# A nanobody against holo-[acyl-carrier-protein] synthase

A single tryptophan, the only one in this bacterial holo-[acyl-carrier-protein] synthase, marks a site made of hydrophobic helix faces, charged side chains and a glycine-rich loop.

Target sequence: MIFGVGIDLVEIGRIETILKKWEEKFLCRIYSAEEIRYCNQRARPAVHFAARFAVKEAFLKAIGLGMGGGVRFRDIETIHDERGKPVLKLAGGASSFLEAHEIRAVHLTISHTNAHATAIVILER

Starting nanobody: QLQLVESGGGLVQAGGSMRLSCAASRNIYYMTVGWHRQAPGKQRELVAKIFLDLTDYADSVKGRFTISRDNTKNTVYLQMNSLKVEDTAVYYCAASRLFGGETYWGQGTQVTVSS

Structure prediction before any mutation:
């Protein structure tokens, strides 16, 4: 049974502007150390930061924006499985939310162009 | 439906200070919240905005105004110091997601700075 679905679209140029303005402050508030390391190793880090921001927003939309008290952006981490596929790693308030609502499966997909990144998150009971 | 209610406006002497509050009806932790103002005969302009604890200000208010938030009360504040007559306006609170979506507006609060 689908508990929730979230989608988000992030303009990569706006991420670049925000990174120039707030630099490490933005990164440390939003991303895990692992996400920062991964994105900074890519040819165009902003693409990957935009994608991970879209994942976090999509997850928050999937749980319901008014229900997200106690869930932090860093609790919603994009990692890669052994095949290189992006998957969600959830911690803290996000993990607690999944347990409280008996969410048994979390699905993630990411896509981007040269200008936008998007993510879909599906939560199943 | 997100509702925003501004408070704290009123009459203040030039050089004085005033604090505005924007109380939200639900969790706004993930939203960008901004203060806008509209003086008589002018267009509404952005004054300050905050996302988490990250802030941005219009040049005309830098060093005088401070935006802050209290997530436990779902409230955003605008501390206004060294007020000038040209700061006289209706001040509006607005909230939206960082990258678009619907913008929610409060009804506004009048700030009047007398010389």
């Amino acid at each position: 049974m689908i508990f929730g679905v979230g989608i988000d679209l992030v303009e990569i140029g706006r991420i670049e502007t925000i990174l120039k303005k707030w630099e490490e402050k933005f990164l440390c508030r939003i991303y895990s150390a692992e996400e920062i390391r991964y994105c900074n190793q890519r040819a165009r880090p902003a693409v990957h930061f935009a994608a991970r921001f879209a994942v976090k927003e999509a997850f928050l939309k999937a749980i319901g924006l008014g229900m997200g008290g106690g869930v932090r952006f860093r609790d919603i981490e994009t990692i890669h499985d052994e095949r290189g596929k992006p998957v969600l790693k959830l911690a803290g308030g996000a993990s607690s939310f999944l347990e409280a609502h008996e969410i048994r499966a979390v699905h993630l997909t990411i896509s981007h162009t040269n200008a936008h990144a998007t993510a879909i998150v599906i939560l199943e009971r | 439906q997100l509702q925003l209610v501004e408070s704290g406006g009123g009459l203040v002497q030039a050089g004085g200070s005033m604090r505005l509050s924007c109380a939200a009806s639900r969790n706004i932790y993930y939203m960008t919240v901004g203060w806008h103002r509209q003086a008589p005969g002018k267009q509404r302009e952005l004054v300050a905005k905050i996302f988490l604890d990250l802030t941005d200000y219009a040049d005309s208010v830098k060093g005088r105004f401070t935006i802050s938030r209290d997530n436990t009360k779902n409230t955003v504040y605008l501390q206004m110091n060294s007020l000038k007559v040209e700061d006289t306006a209706v001040y509006y609170c607005a909230a939206s997601r960082l990258f678009g979506g619907e913008t929610y507006w409060g009804q506004g609060t009048q700030v009047t700075v007398s010389s």

Every structure and binding effect here is computed, and none is measured. Numbering runs sequentially along each chain, without an antibody scheme. All mutations are in the binder's three binding loops, CDR1 to CDR3. Each variant is built on the running best, which changes only when mutations are carried forward.

## The helix faces

What is the expected binding outcome of tryptophan in place of Tyr30, valine in place of Leu54 and tyrosine in place of Phe99?

Result: Probably much weaker binding. Originally, Tyr30 in CDR1 meets target Leu60, Val71 and Phe73, Leu54 in CDR2 touches target Trp22, and Phe99 in CDR3 nestles among target Val10, Ile15, Ile18 and Phe53. The variant cannot be placed reliably, and no single mutation can be blamed.

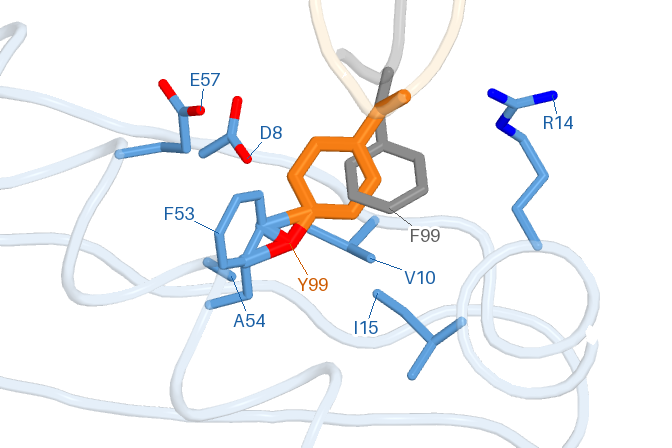
Tyrosine (orange) in place of Phe99 (gray), with target Val10, Ile15 and Phe53 (blue). Each close-up shows one of several predicted models, with close polar atoms joined by dashes; some don't hold up in repeat predictions, and the text doesn't count them.

Briefly, what is the expected effect of tryptophan in place of Asp53 and methionine in place of Phe99?

Result: Expected to diminish binding greatly. No dependable complex emerges. Tryptophan cannot reproduce Asp53's salt bridge to target Arg29, and flexible methionine may fill Phe99's hydrophobic pocket poorly.

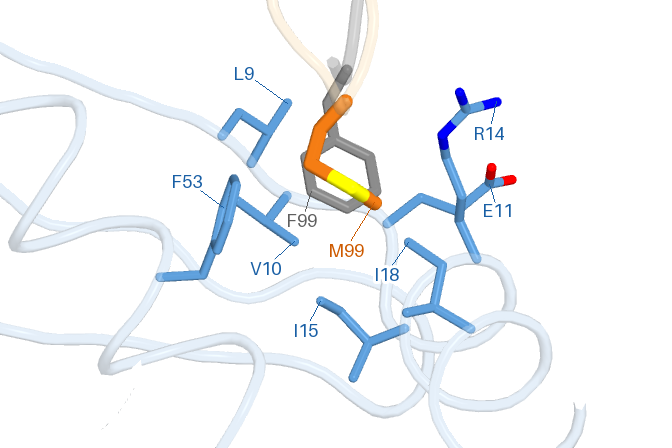
Methionine in place of Phe99, with target Val10, Ile18 and Phe53.

Is isoleucine in place of Leu52, with phenylalanine in place of Asp53, an upgrade or a downgrade?

Result: A large predicted downgrade. In the running best, Leu52 lies against target Arg29 and Phe73. The variant's position is uncertain, but altered branching and the missing negative charge could both matter.

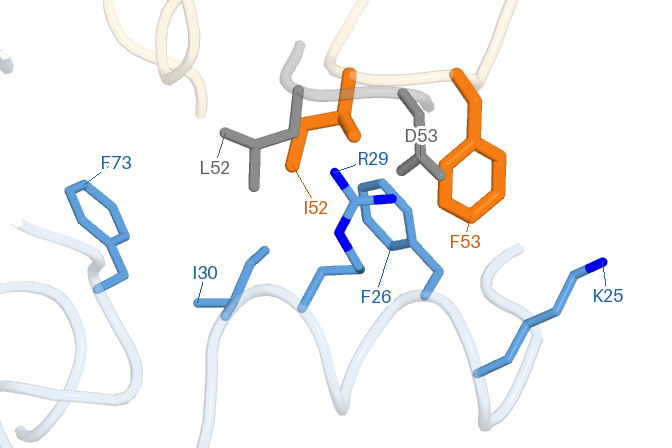
Isoleucine and phenylalanine in place of Leu52 and Asp53, with target Arg29 and Phe73.

Imagine methionine in place of Leu54 and tryptophan in place of Arg97. How would affinity compare?

Result: Higher predicted affinity, and both mutations carry forward. Met54 keeps leucine's contacts with target Trp22, Lys25 and Phe26. In CDR3, Trp97 trades a salt bridge to target Glu57 for packing against Glu57, Leu60 and Lys61, whose carbon chains may suit a broad ring. Binder Leu2 and Met31 also reach target Leu65.

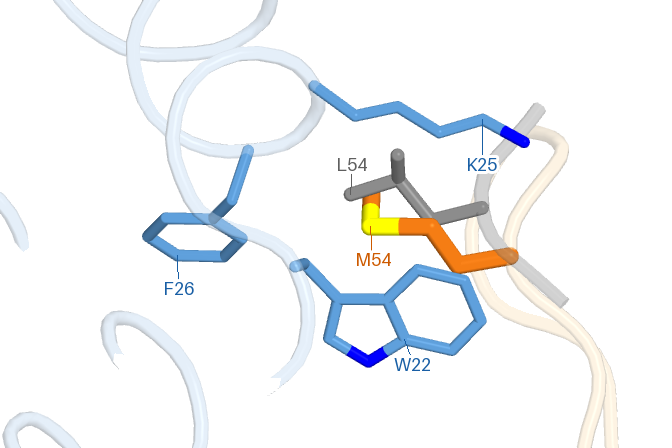
Methionine in place of Leu54, with target Trp22, Lys25 and Phe26.

Does asparagine in place of Leu98, with valine in place of Phe99, help or hurt?

Result: It is predicted to hurt badly. Leu98 and Phe99 both rest on target Phe53 in the running best. Making one polar and the other smaller plausibly strips away hydrophobic packing, though no trustworthy structure shows this.

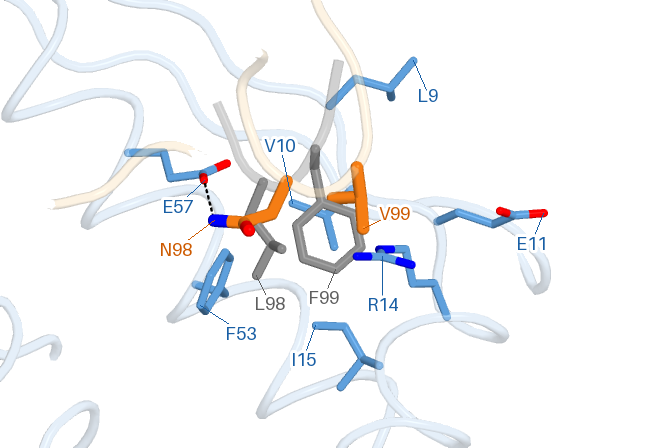
Asparagine and valine in place of Leu98 and Phe99, with target Val10, Arg14 and Phe53.

## The glycine-rich loop and its neighbors

What binding outcome is expected from asparagine in place of Tyr30 and serine in place of Gly100?

Result: Probably improved binding, and both mutations join the running best. The smaller Asn30 retains tyrosine's hydrogen bonds to the backbone of target Gly68 and Val71. Where glycine had no lasting contact, Ser100 hydrogen-bonds with target Asp8, Leu9 and Lys61. Either mutation could supply the gain.

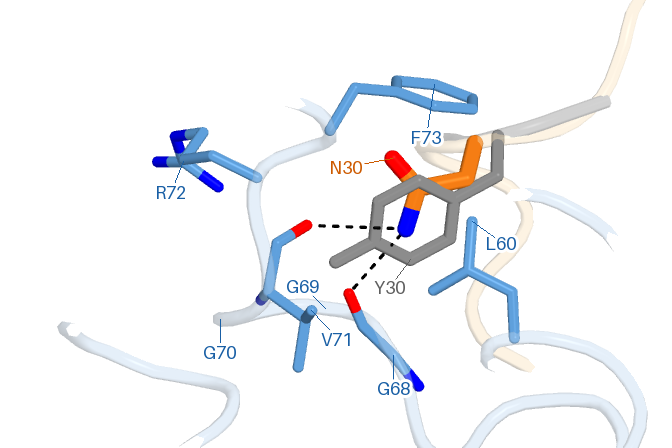
Asparagine in place of Tyr30, with target Gly68, Val71 and Phe73.

Is methionine in place of Val33, with arginine in place of Trp97, an upgrade or a downgrade?

Result: A steep computed downgrade. Arg97 recovers the salt bridge to target Glu57 but gives up tryptophan's packing, and binder Asn30 loses its hydrogen bonds to the loop. Position 33 makes no consistent target contact either way, so any effect there is probably indirect.

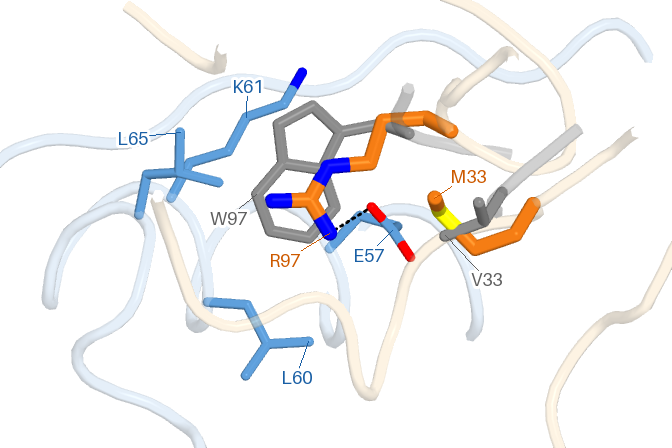
Methionine and arginine in place of Val33 and Trp97, with target Glu57, Leu60 and Lys61.

In short, what should follow from histidine in place of Leu98, lysine in place of Phe99 and tyrosine in place of Ser100?

Result: Binding is expected to fall sharply. The variant has no convincing placement. Polar or charged groups probably fit poorly around target Ile18 and Phe53, and tyrosine may crowd serine's space.

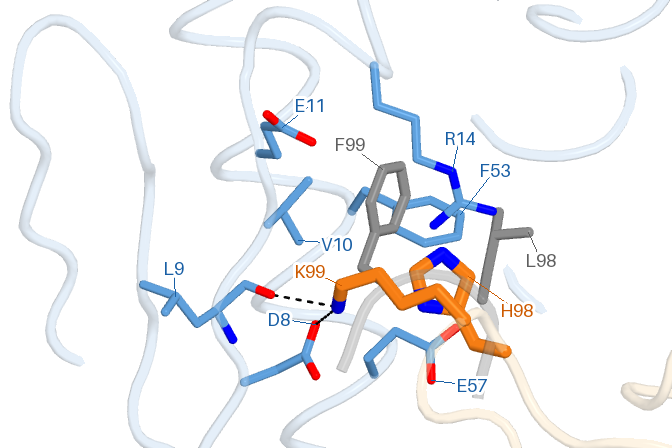
Histidine and lysine in place of Leu98 and Phe99, with target Val10, Arg14 and Phe53.

Suppose the binder has tryptophan in place of Phe51 and leucine in place of Ser100. How would affinity compare?

Result: Far lower modelled affinity. In CDR2, Trp51 keeps phenylalanine's partners, target Phe26, Ile30, Phe53 and Phe73. Leu100 touches target Asp8 and Leu9 but lacks serine's hydrogen-bonding hydroxyl, while binder Leu98 leaves target Ile18. Extra bulk at either position may disturb the fit.

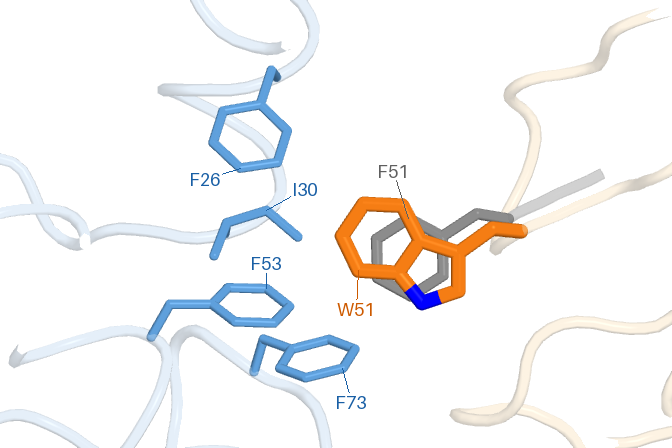
Tryptophan in place of Phe51, with target Phe26, Ile30, Phe53 and Phe73.

Does it help or hurt to restore tyrosine in place of Asn30, leucine in place of Met54 and arginine in place of Trp97?

Result: It hurts predicted binding greatly. Positions 30 and 54 keep their partners, but Arg97 again exchanges broad packing for a salt bridge, and binder Met31 leaves target Leu65. This fits a preference for Trp97 without isolating it.

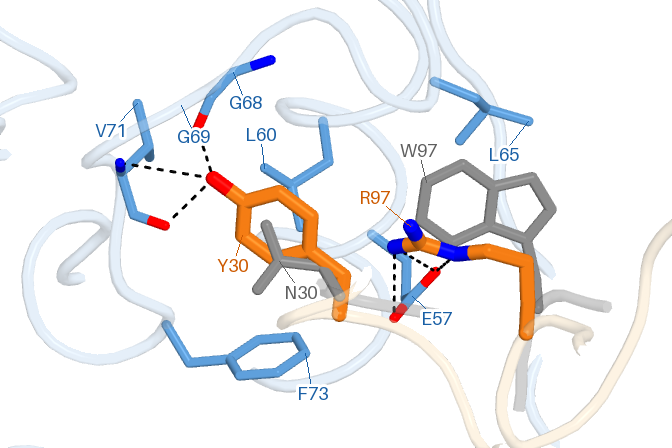
Tyrosine and arginine in place of Asn30 and Trp97, with target Glu57, Leu60 and Val71.

What is the likely outcome of glutamate in place of Tyr29, aspartate in place of Gly101 and alanine in place of Thr103?

Result: Binding is predicted to improve, and all three carry forward. Binder position 29 swaps a hydrogen bond to target Arg29 for contact with target Gly69 and a hydrogen bond to the Gly70 backbone. Gly101 only grazed target Lys61, whereas Asp101 forms a salt bridge with target Arg14. Position 103 has no stable contact before or after. The gains apparently outweigh Ser100's lost bonds to target Asp8 and Leu9.

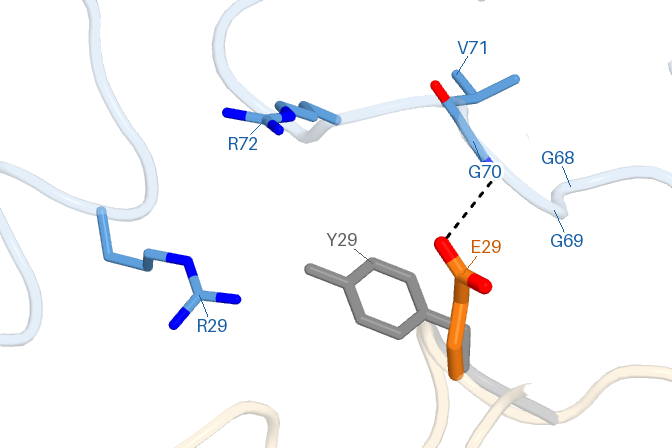
Glutamate in place of Tyr29, with target Arg29, Gly69 and Gly70.

What effect is expected from leucine in place of Asn30 and glutamine in place of Trp97?

Result: Expected to diminish binding. Leu30 still touches target Leu60 and Phe73, but its side chain cannot hydrogen-bond to the loop, which binder Glu29 also releases. Gln97 hydrogen-bonds to target Glu57 and Lys61 yet misses Leu60. The new polar contacts seem insufficient compensation.

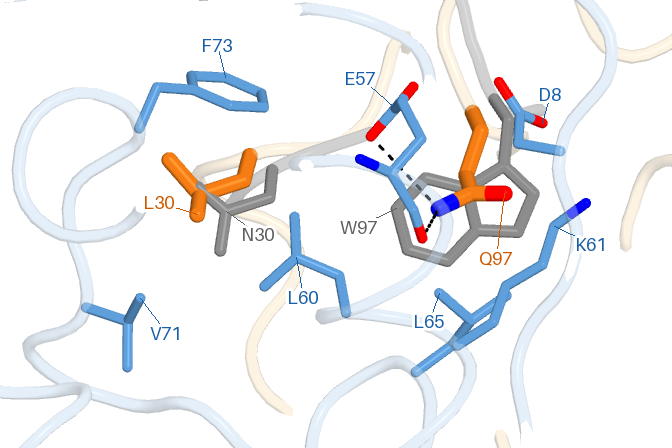
Leucine and glutamine in place of Asn30 and Trp97, with target Glu57, Leu60 and Lys61.

## The phenylalanine cluster and adjoining pocket

Do arginine in place of Asn30, valine in place of Phe51 and aspartate in place of Leu98 make an upgrade or a downgrade?

Result: A major predicted downgrade. The binder docks differently, with Arg30 against target Trp22 and Phe26, and Asp98 against target Arg72. Val51 retains only target Phe53 and Phe73. A shortened side chain and new charges beside hydrophobic surfaces may make the former arrangement unfavorable.

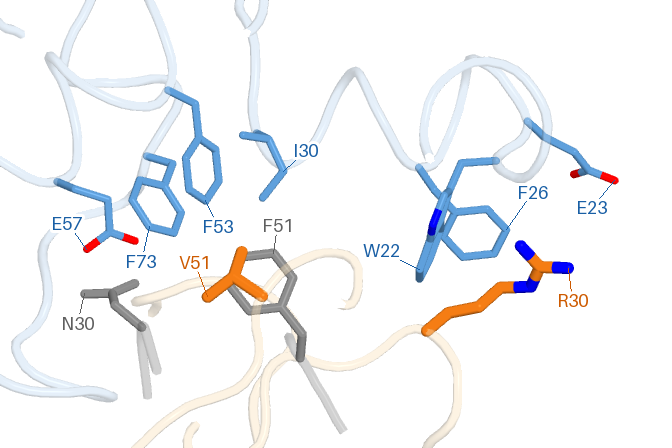
Arginine and valine in place of Asn30 and Phe51, with target Trp22, Phe26 and Phe73.

Picture tyrosine in place of both Glu29 and Asn30, and leucine in place of Met54. How would affinity compare?

Result: Much lower predicted affinity. Binder Tyr29 turns from the loop back to target Arg29, while Tyr30 and Leu54 preserve their positions' contacts. Binder Arg26 and Met31 lose target Gly66 and Leu65, respectively. A looser hold on the loop may be costly even with Trp97 present.

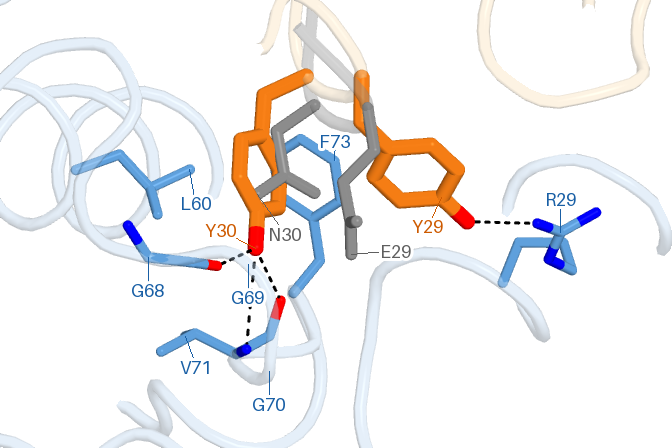
Tyrosines in place of Glu29 and Asn30, with target Arg29, Gly69 and Val71.

Does tyrosine in place of Phe51, with alanine in place of Trp97, help or hurt?

Result: It is expected to hurt. Tyr51 loses target Phe26 and Phe53, perhaps because its hydroxyl suits this nonpolar cluster poorly. Ala97 merely brushes target Glu57 and no longer reaches Leu60 or Lys61.

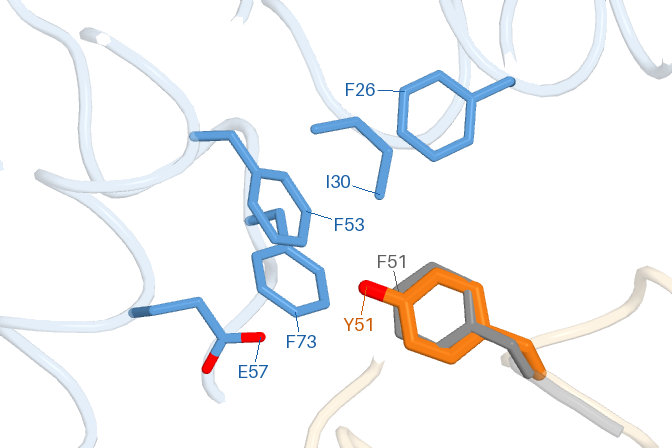
Tyrosine in place of Phe51, with target Phe26, Ile30, Phe53 and Phe73.

What outcome is expected from tryptophan in place of Phe51 and glutamine in place of Asp56?

Result: Probably diminished binding. Trp51 touches target Trp22 instead of Phe26, and neutral Gln56 loses the salt bridge to target Lys21. As in the earlier Trp51 variant, binder Asp53 and Leu98 lose contacts with target Lys25 and Ile18, suggesting that the larger ring displaces its neighbors.

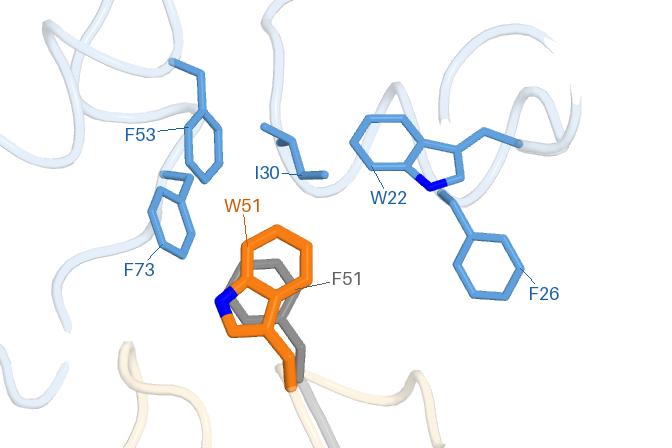
Tryptophan in place of Phe51, with target Trp22, Phe26 and Phe53.

Briefly, what should follow from isoleucine in place of Leu52, serine in place of Trp97 and isoleucine in place of Phe99?

Result: Expected to weaken binding greatly. Ile52 keeps leucine's contacts, but Ser97 hardly reaches target Glu57. Ile99 holds target Val10 and Phe53 while losing packing against Arg14, Ile15 and Ile18. Removing both CDR3 rings is the likeliest explanation.

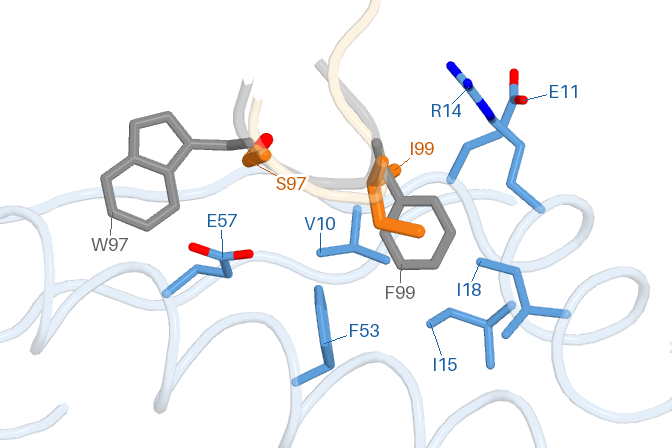
Serine and isoleucine in place of Trp97 and Phe99, with target Ile15, Ile18 and Glu57.

## The whole interface

The overall best design carries Glu29, Asn30, Met54, Trp97, Ser100, Asp101 and Ala103, and is predicted to bind far better than the starting nanobody.

Its sequence: QLQLVESGGGLVQAGGSMRLSCAASRNIENMTVGWHRQAPGKQRELVAKIFLDMTDYADSVKGRFTISRDNTKNTVYLQMNSLKVEDTAVYYCAASWLFSDEAYWGQGTQVTVSS

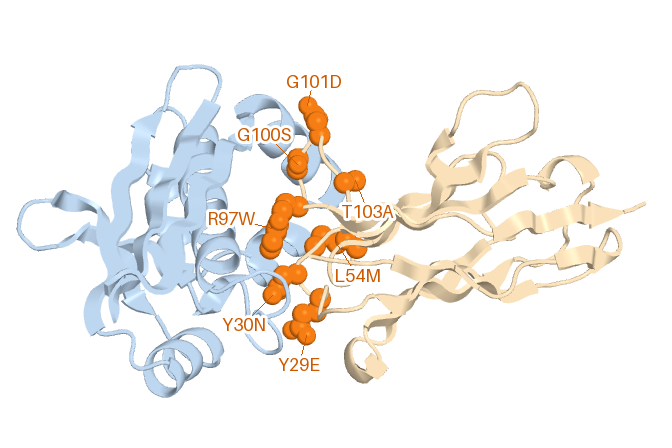
The final complex, with the target pale blue, the binder pale orange and the side chains that differ from the start as orange spheres.

The predictions favor a hydrophobic center on the binder: Phe51 in the target's phenylalanine cluster, Leu52 beside it, Met54 against target Trp22, and Leu98 and Phe99 around target Ile18 and Phe53. They also favor a broad ring at position 97, spanning target Glu57, Leu60 and Lys61.

Around that center, they favor polar partners. Binder Glu29 and Asn30 hydrogen-bond to the backbone of the glycine-rich loop, while Asp53, Asp56 and Asp101 pair with target Arg29, Lys21 and Arg14, respectively.

Because every variant combines mutations, each preference is an inference. On that footing, the predictions argue against resizing Phe51, putting polar groups at 51, 98 or 99, removing the rings at 97 or 99, adding bulk beyond serine at 100, and giving up the loop hydrogen bonds or the aspartate salt bridges.